# Nanobody substitutions against the UPF0235 protein EDD80_10818

The target was the bacterial UPF0235 protein EDD80_10818.

Target sequence: MIQPHAEGVILFLHIQPGASTTEVAGLYGDSLKIRVHAPPVDGKANKALLDFLTKLFDVPRSRVQLLKGETGRKKSVLIRGISLPAAKAVLPEK

Starting nanobody, numbered sequentially along the chain: EVQLVESGGGLVQPGGSLRLSCAASDYTADILRMGWYRQAPGKGREFVAAISRDDTTYYADSVKGRFTISRDNSKNTVYLQMNSLRAEDTAVYYCAALRIFRGFKRYWGQGTQVTVSS

In silico complex, binder last:
Amino acid sequence: MIQPHAEGVILFLHIQPGASTTEVAGLYGDSLKIRVHAPPVDGKANKALLDFLTKLFDVPRSRVQLLKGETGRKKSVLIRGISLPAAKAVLPEK
Amino acid sequence: EVQLVESGGGLVQPGGSLRLSCAASDYTADILRMGWYRQAPGKGREFVAAISRDDTTYYADSVKGRFTISRDNSKNTVYLQMNSLRAEDTAVYYCAALRIFRGFKRYWGQGTQVTVSS
Repeated sequence: MIQPHAEGVILFLHIQPGASTTEVAGLYGDSLKIRVHAPPVDGKANKALLDFLTKLFDVPRSRVQLLKGETGRKKSVLIRGISLPAAKAVLPEK
Repeated sequence: EVQLVESGGGLVQPGGSLRLSCAASDYTADILRMGWYRQAPGKGREFVAAISRDDTTYYADSVKGRFTISRDNSKNTVYLQMNSLRAEDTAVYYCAALRIFRGFKRYWGQGTQVTVSS
């Protein structure tokens, strides 16, 4: 679900668009499941996801970068400037 | 809505101790984490410590072994015992509560100043 990175952490996500609210929905295999309040149009769902992650991790938007999964439900995101313990403190446990 | 009230900040000499408290009004079972962040002048807010509903604890590496987070039996109040304080611990300390299921919500206290100075 989360790995250390030289600049911060990488999240592995499973995205469910079209939800009534944007929220963490638990775990899905080795991924963090996130429901996203956006239409299932890739650009809009990706923006909503990254905006949500800035608030979840309390980091500036410039530190949140989609790495993989631009057009799919399985995504990876780099959060720069956060330590692994700090990131784990806001995530559900297995 | 949850409101967080911090207390226990102050001025202390290096090597000294302080205990911070954070009482949550209107606490709900939806709160996944409570914890502490800090912000020194000219720096971003950084994570210090957190405790989950099941009492799992998380610490920044810079405070591990010196700071201890704990909670009362009602789970409405969290404490941060800060020992072996250093000048670099000088900051405003913010209590935070986090709900992430059934709608994200993060609650912040107003902050309490901790100053470590000879």

Every structure and binding outcome described here was predicted by computation, not measured.

## CDR3 and the CDR2 tyrosine

The first design combined D30S in CDR1 with R102G and G103P in CDR3, and predicted binding moved upward. Position 30 had no steady target contact, and position 102 only grazed target E23 with either residue. P103 gave up the glycine's backbone hydrogen bond to E23 and lay lightly against target T21. The contacts did not explain the gain, but all three substitutions were carried forward as the reference for comparison.

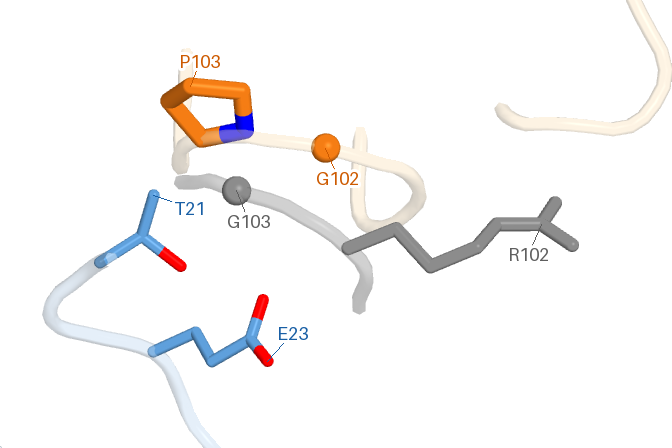
G103P and R102G near target T21 and E23, with old side chains in gray, new ones in orange and target residues in blue. Each close-up shows one of several predicted models, with close polar atoms joined by dashes; the text counts only contacts that most of the models share.

With F104L in CDR3, predicted binding was essentially unchanged. Leucine lay against target helix residues F52, K55 and L56, as phenylalanine had, suggesting that this patch did not require an aromatic ring. The reference kept F104.

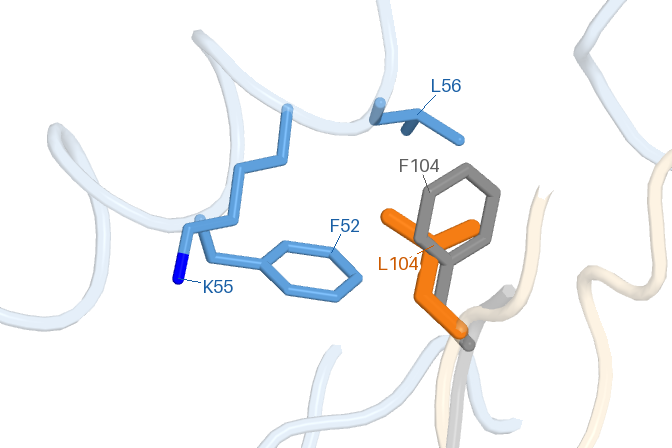
F104L beside target F52, K55 and L56.

On making Y58N in CDR2, predicted binding fell sharply. Tyrosine had rested on target K88 and A89 and hydrogen-bonded to target E93, whereas asparagine only brushed P85 and K88. Binder R106 also lost its hydrogen bond to the target K55 backbone. The short, polar amide probably could not cover the helix as the ring had, and Y58 was retained.

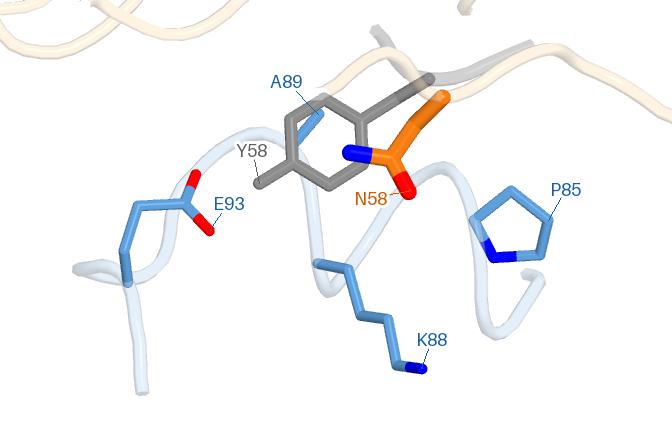
Y58N with target P85, K88, A89 and E93.

The reversion P103G gave a loss of predicted affinity. Slight contact with target T21 was exchanged for slight contact with E23, without recovering the original hydrogen bond, and binder I100 gained packing on target L91. Since these contacts did not account for the loss, proline may have helped by restricting the shape of CDR3. It stayed in the reference.

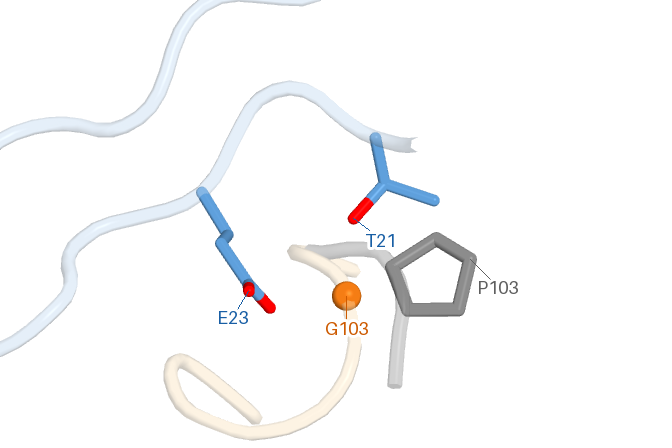
P103G near target T21 and E23.

## CDR2 and target E93

For D54E, tighter binding was computed. Both acids sat close to the like charge of target E93, but binder T56 now formed a hydrogen bond to that residue. The longer side chain may have allowed a more favorable local arrangement despite the repulsion. This design became the reference.

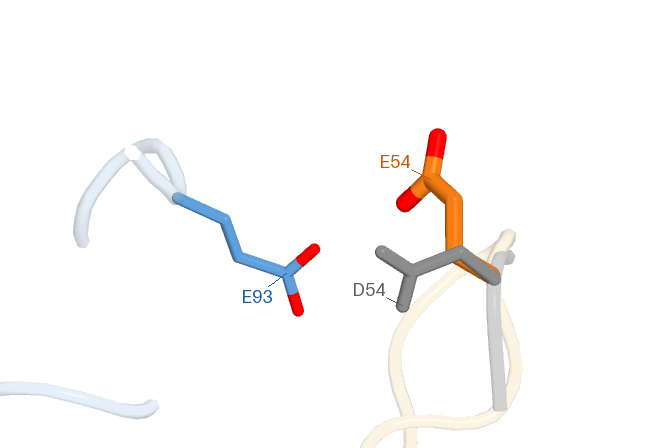
D54E beside target E93.

After S52D, T56S and Y59K in CDR2, together with G102S in CDR3, modelled binding moved downward. Binder S52 and T56 had both hydrogen-bonded to target E93. D52 instead placed a negative charge beside it, and S56 made no lasting contact. Positions 59 and 102 remained marginal, near target P85 and E23 respectively. Disruption around E93 was the likeliest cause, although no substitution was tested alone, and none was kept.

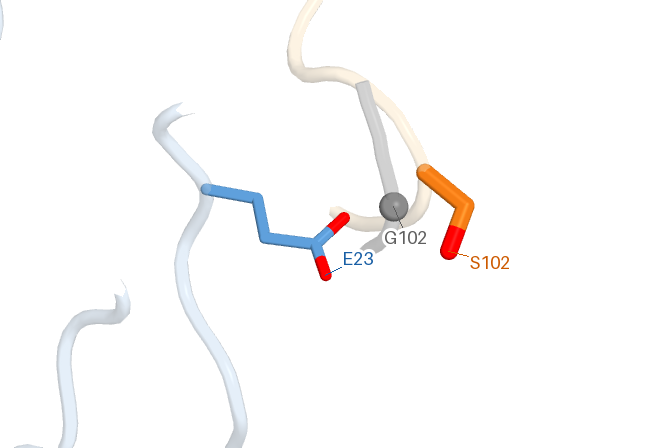
G102S near target E23.

## CDR1 and the hydrophobic contacts of CDR3

The design carrying R33L, E54Y, Y58I and I100Y was predicted to bind far more weakly than the reference. Beforehand, CDR1 residue R33 had hydrogen-bonded to the backbone of target K88, A89 and L91, Y58 had covered the same helix, and I100 had rested on target V90. The new complex could not be modelled with confidence, so its contacts could not be interpreted or the loss assigned to one position. The set was discarded.

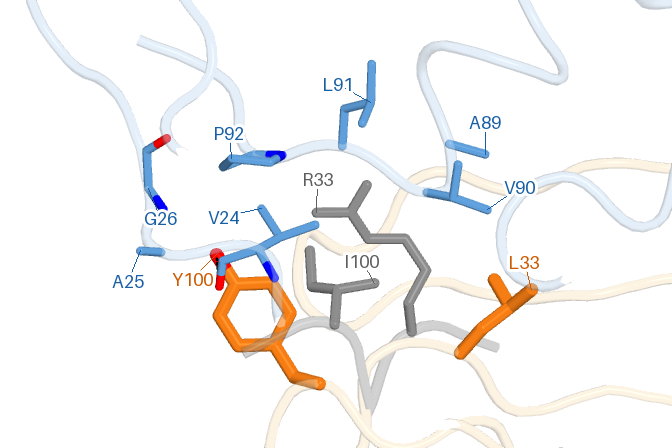
R33L and I100Y with target V24 to G26 and A89 to P92.

With L32S and M34T in CDR1 and L98I and I100L in CDR3, predicted binding rose. Neither CDR1 position touched the target steadily, and I98 preserved the contact with target V90. Where I100 had packed only against V90, L100 also reached target V24, L91 and P92. Leucine's different branching plausibly suited this nonpolar surface, though its contribution was not isolated. All four substitutions entered the reference.

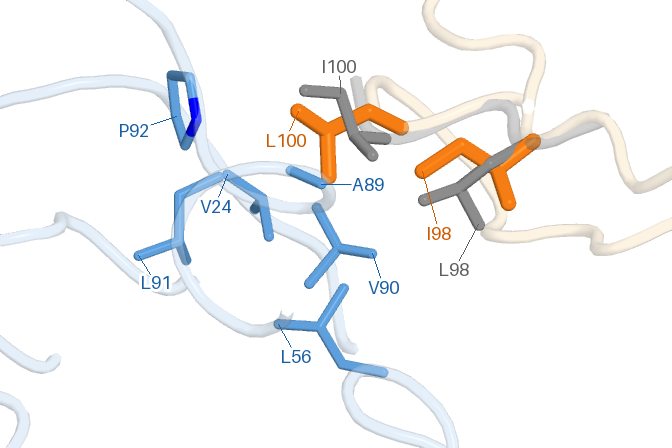
I100L and L98I among target V24, L56 and A89 to P92.

A29S left predicted affinity about level. Neither residue at this CDR1 position engaged the target, so the added hydroxyl had no evident partner there. A29 was retained.

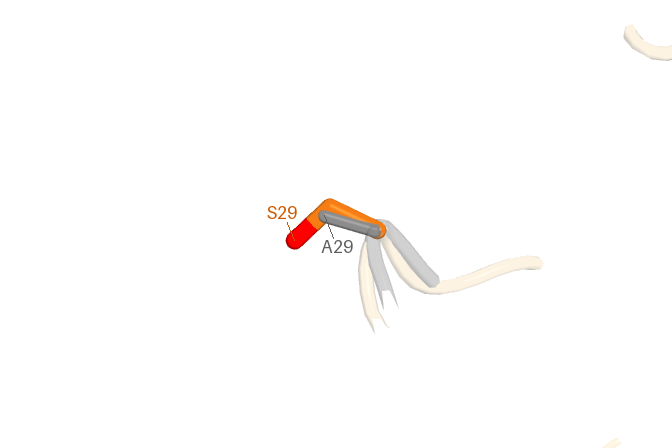
A29S, with no target residue close enough to be drawn.

For Y58K, Y59R and L100N together, much weaker binding was computed. K58 still lay on target K88 and A89, but replaced a ring with a positive charge beside a lysine, while position 59 stayed peripheral. N100 only skimmed target V24 and V90, losing leucine's broad packing. Binder R33, T56 and F101 also lost interactions with target A89, E93 and V24, respectively. The loss may therefore have had several sources, and the reference stood.

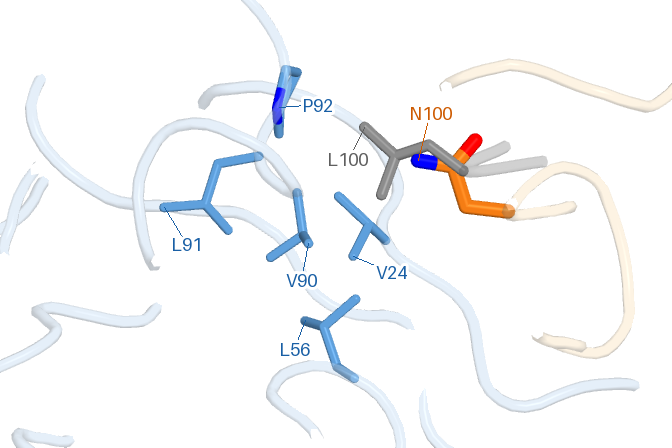
L100N with target V24, L56, V90, L91 and P92.

After S32D and R33A in CDR1 and R99Q in CDR3, modelled binding moved steeply downward. The nanobody adopted a different pose, in which D32, previously out of contact, lay against target P17 and formed a salt bridge with target R73. A33 lacked the arginine's hydrogen bonds to the backbone of target A89 and L91, and position 99 had no steady contact in either pose. With the whole interface shifted, no single cause could be identified, and the design was set aside.

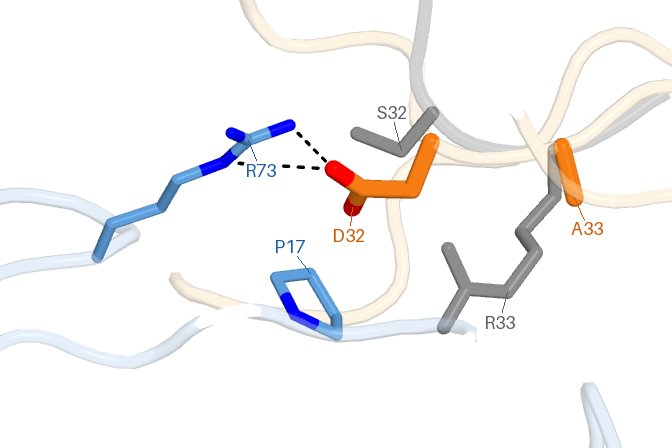
R33A and S32D with target P17 and R73, the old binder laid onto the new pose.

The CDR3 combination F101N, G102E and F104I left predicted binding about the same. N101 gave up the ring's packing on target V24 and P92, E102 grazed target T22 and F52, and I104 maintained contact with target F52, K55 and L56. Binder I98 and L100 lost some packing, while R106 gained contact with target D58. The contacts did not readily explain why these losses were tolerated. The reference was unchanged.

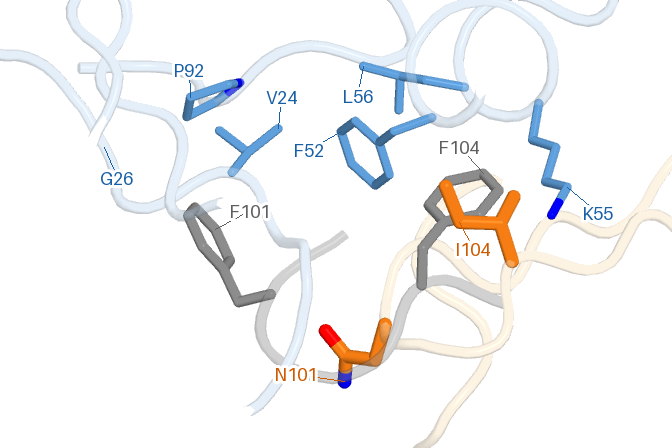
F104I and F101N with target V24, G26, F52, K55, L56 and P92.

L100N on its own lowered predicted binding. Asparagine hydrogen-bonded to the backbone of target V90 but surrendered the packing on V24, V90, L91 and P92, and binder F101 lost contact with V24. The polar bond apparently did not replace the nonpolar coverage, so L100 was kept. The drop was smaller than with Y58K and Y59R present, suggesting that this pair had added to the earlier loss.

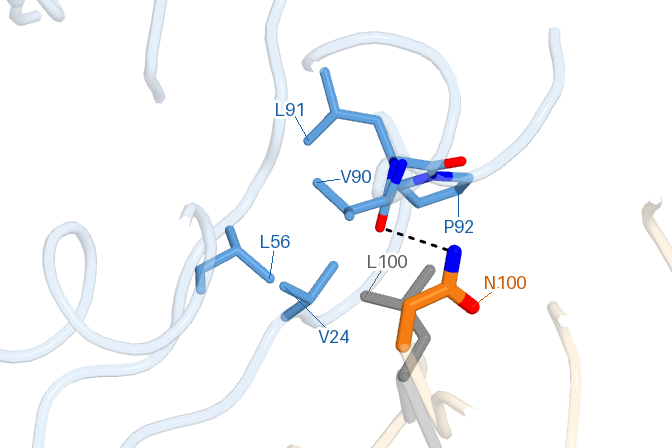
The single substitution L100N among target V24, L56, V90, L91 and P92.

R33A alone produced a gain in predicted affinity. Arginine had packed against target A89 and hydrogen-bonded to the backbone of A89 and L91, whereas alanine made only faint contact with A89. The contacts did not explain the gain, although accommodating a long, charged side chain may have cost more than its bonds returned. The earlier loss with S32D and R99Q was thus unlikely to reflect R33A by itself. This design became the reference.

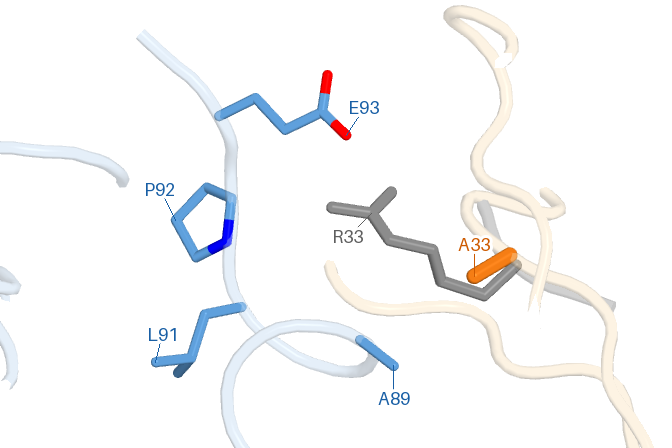
R33A beside target A89, L91, P92 and E93.

## The CDR2 loop and its surroundings

For D55G in CDR2, computed binding was largely unaltered. Neither residue made steady contact with the target, consistent with the side chain contributing little. The reference kept D55.

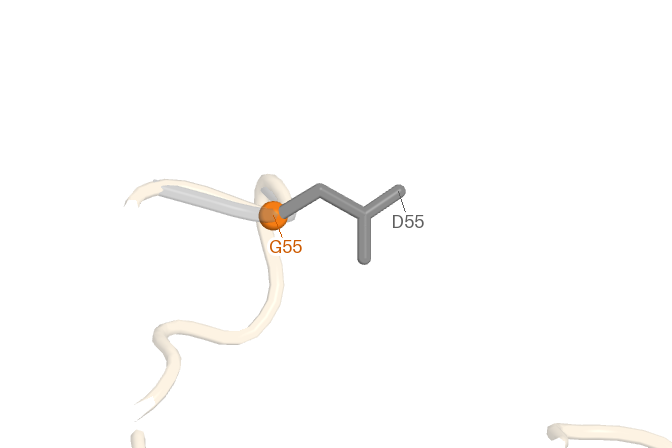
D55G, with no target residue near enough to be shown.

After E54S, modelled binding again moved neither up nor down. Serine replaced packing and like-charge proximity with a hydrogen bond to target E93, but binder Y58 lost its own bond to E93. These effects may have offset one another, and E54 remained.

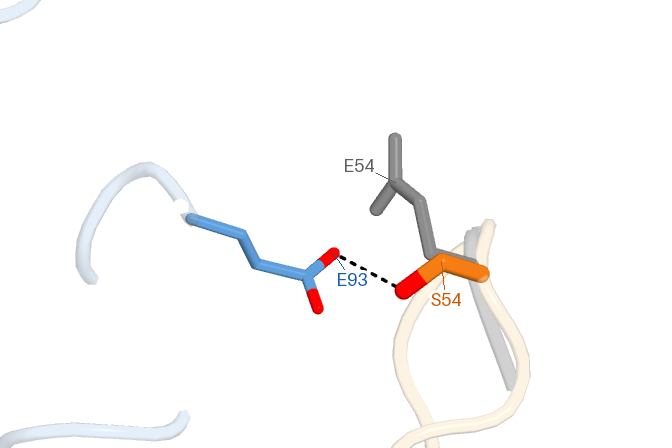
E54S beside target E93.

The combination of S52H, Y58F, P103K and F104Q weakened predicted binding. H52 kept a hydrogen bond to target E93, added packing, and bonded to the backbone of target K88, A89 and L91. F58 preserved the ring's packing but could not hydrogen-bond to E93. In CDR3, K103 only brushed target E23, Q104 retained target L56 but lost F52, and R106 lost its bond to the target K55 backbone. Removing the proline and the nonpolar residue at 104 may have outweighed the histidine's new contacts, but the effects were not separated. None of these substitutions was adopted.

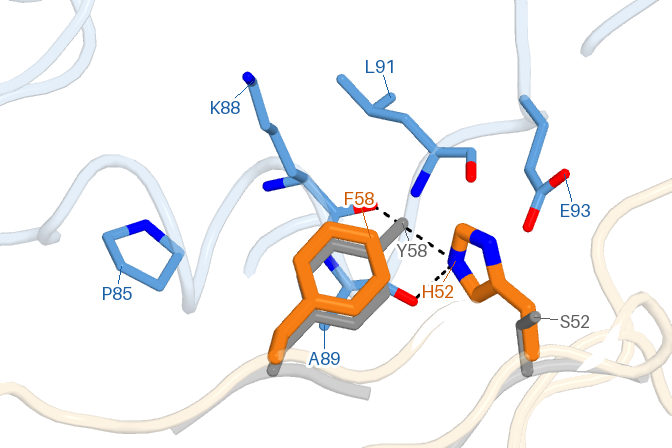
Y58F and S52H with target P85, K88, A89, L91 and E93.

## What the target favored in a binder

The best design overall carried D30S, L32S, R33A, M34T, D54E, L98I, I100L, R102G and G103P. It had a confidently modelled interface and was predicted to bind far better than the starting nanobody.

Final sequence: EVQLVESGGGLVQPGGSLRLSCAASDYTASISATGWYRQAPGKGREFVAAISREDTTYYADSVKGRFTISRDNSKNTVYLQMNSLRAEDTAVYYCAAIRLFGPFKRYWGQGTQVTVSS

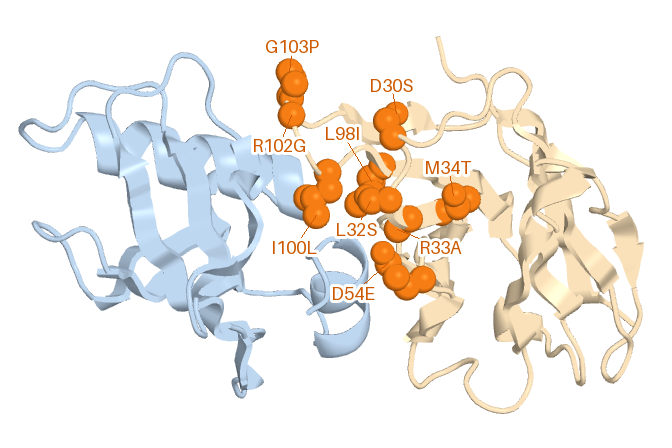
The final complex, with the target in pale blue, the binder in pale orange and side chains that differ from the start as orange spheres.

The predictions favored nonpolar coverage of the target's C-terminal helix and the adjoining surface. Binder Y58 and the unvaried framework residue F47 covered target P85 to A89, I98 met V90, and L100 met V24, L91 and P92. A large ring at 58 and an aliphatic side chain at 100 appeared most important, while the packing of F101 seemed more dispensable. Against target F52 and L56, binder position 104 accepted phenylalanine, leucine or, in combination, isoleucine. Binder R106, also unvaried, bonded to the backbone of target K55 and L56.

Around target E93, the favored designs kept hydroxyl groups at binder positions 52, 56 and 58. At 54, glutamate was preferred to aspartate, and serine served about equally well. The predictions also favored proline at 103 and alanine over arginine at 33, although neither made much contact.

They argued against asparagine at 58 or 100 and glycine at 103 and, less directly, against an acid at 52 or a polar residue at 104. Additional hydrogen bonds were not in themselves a reliable route to tighter predicted binding.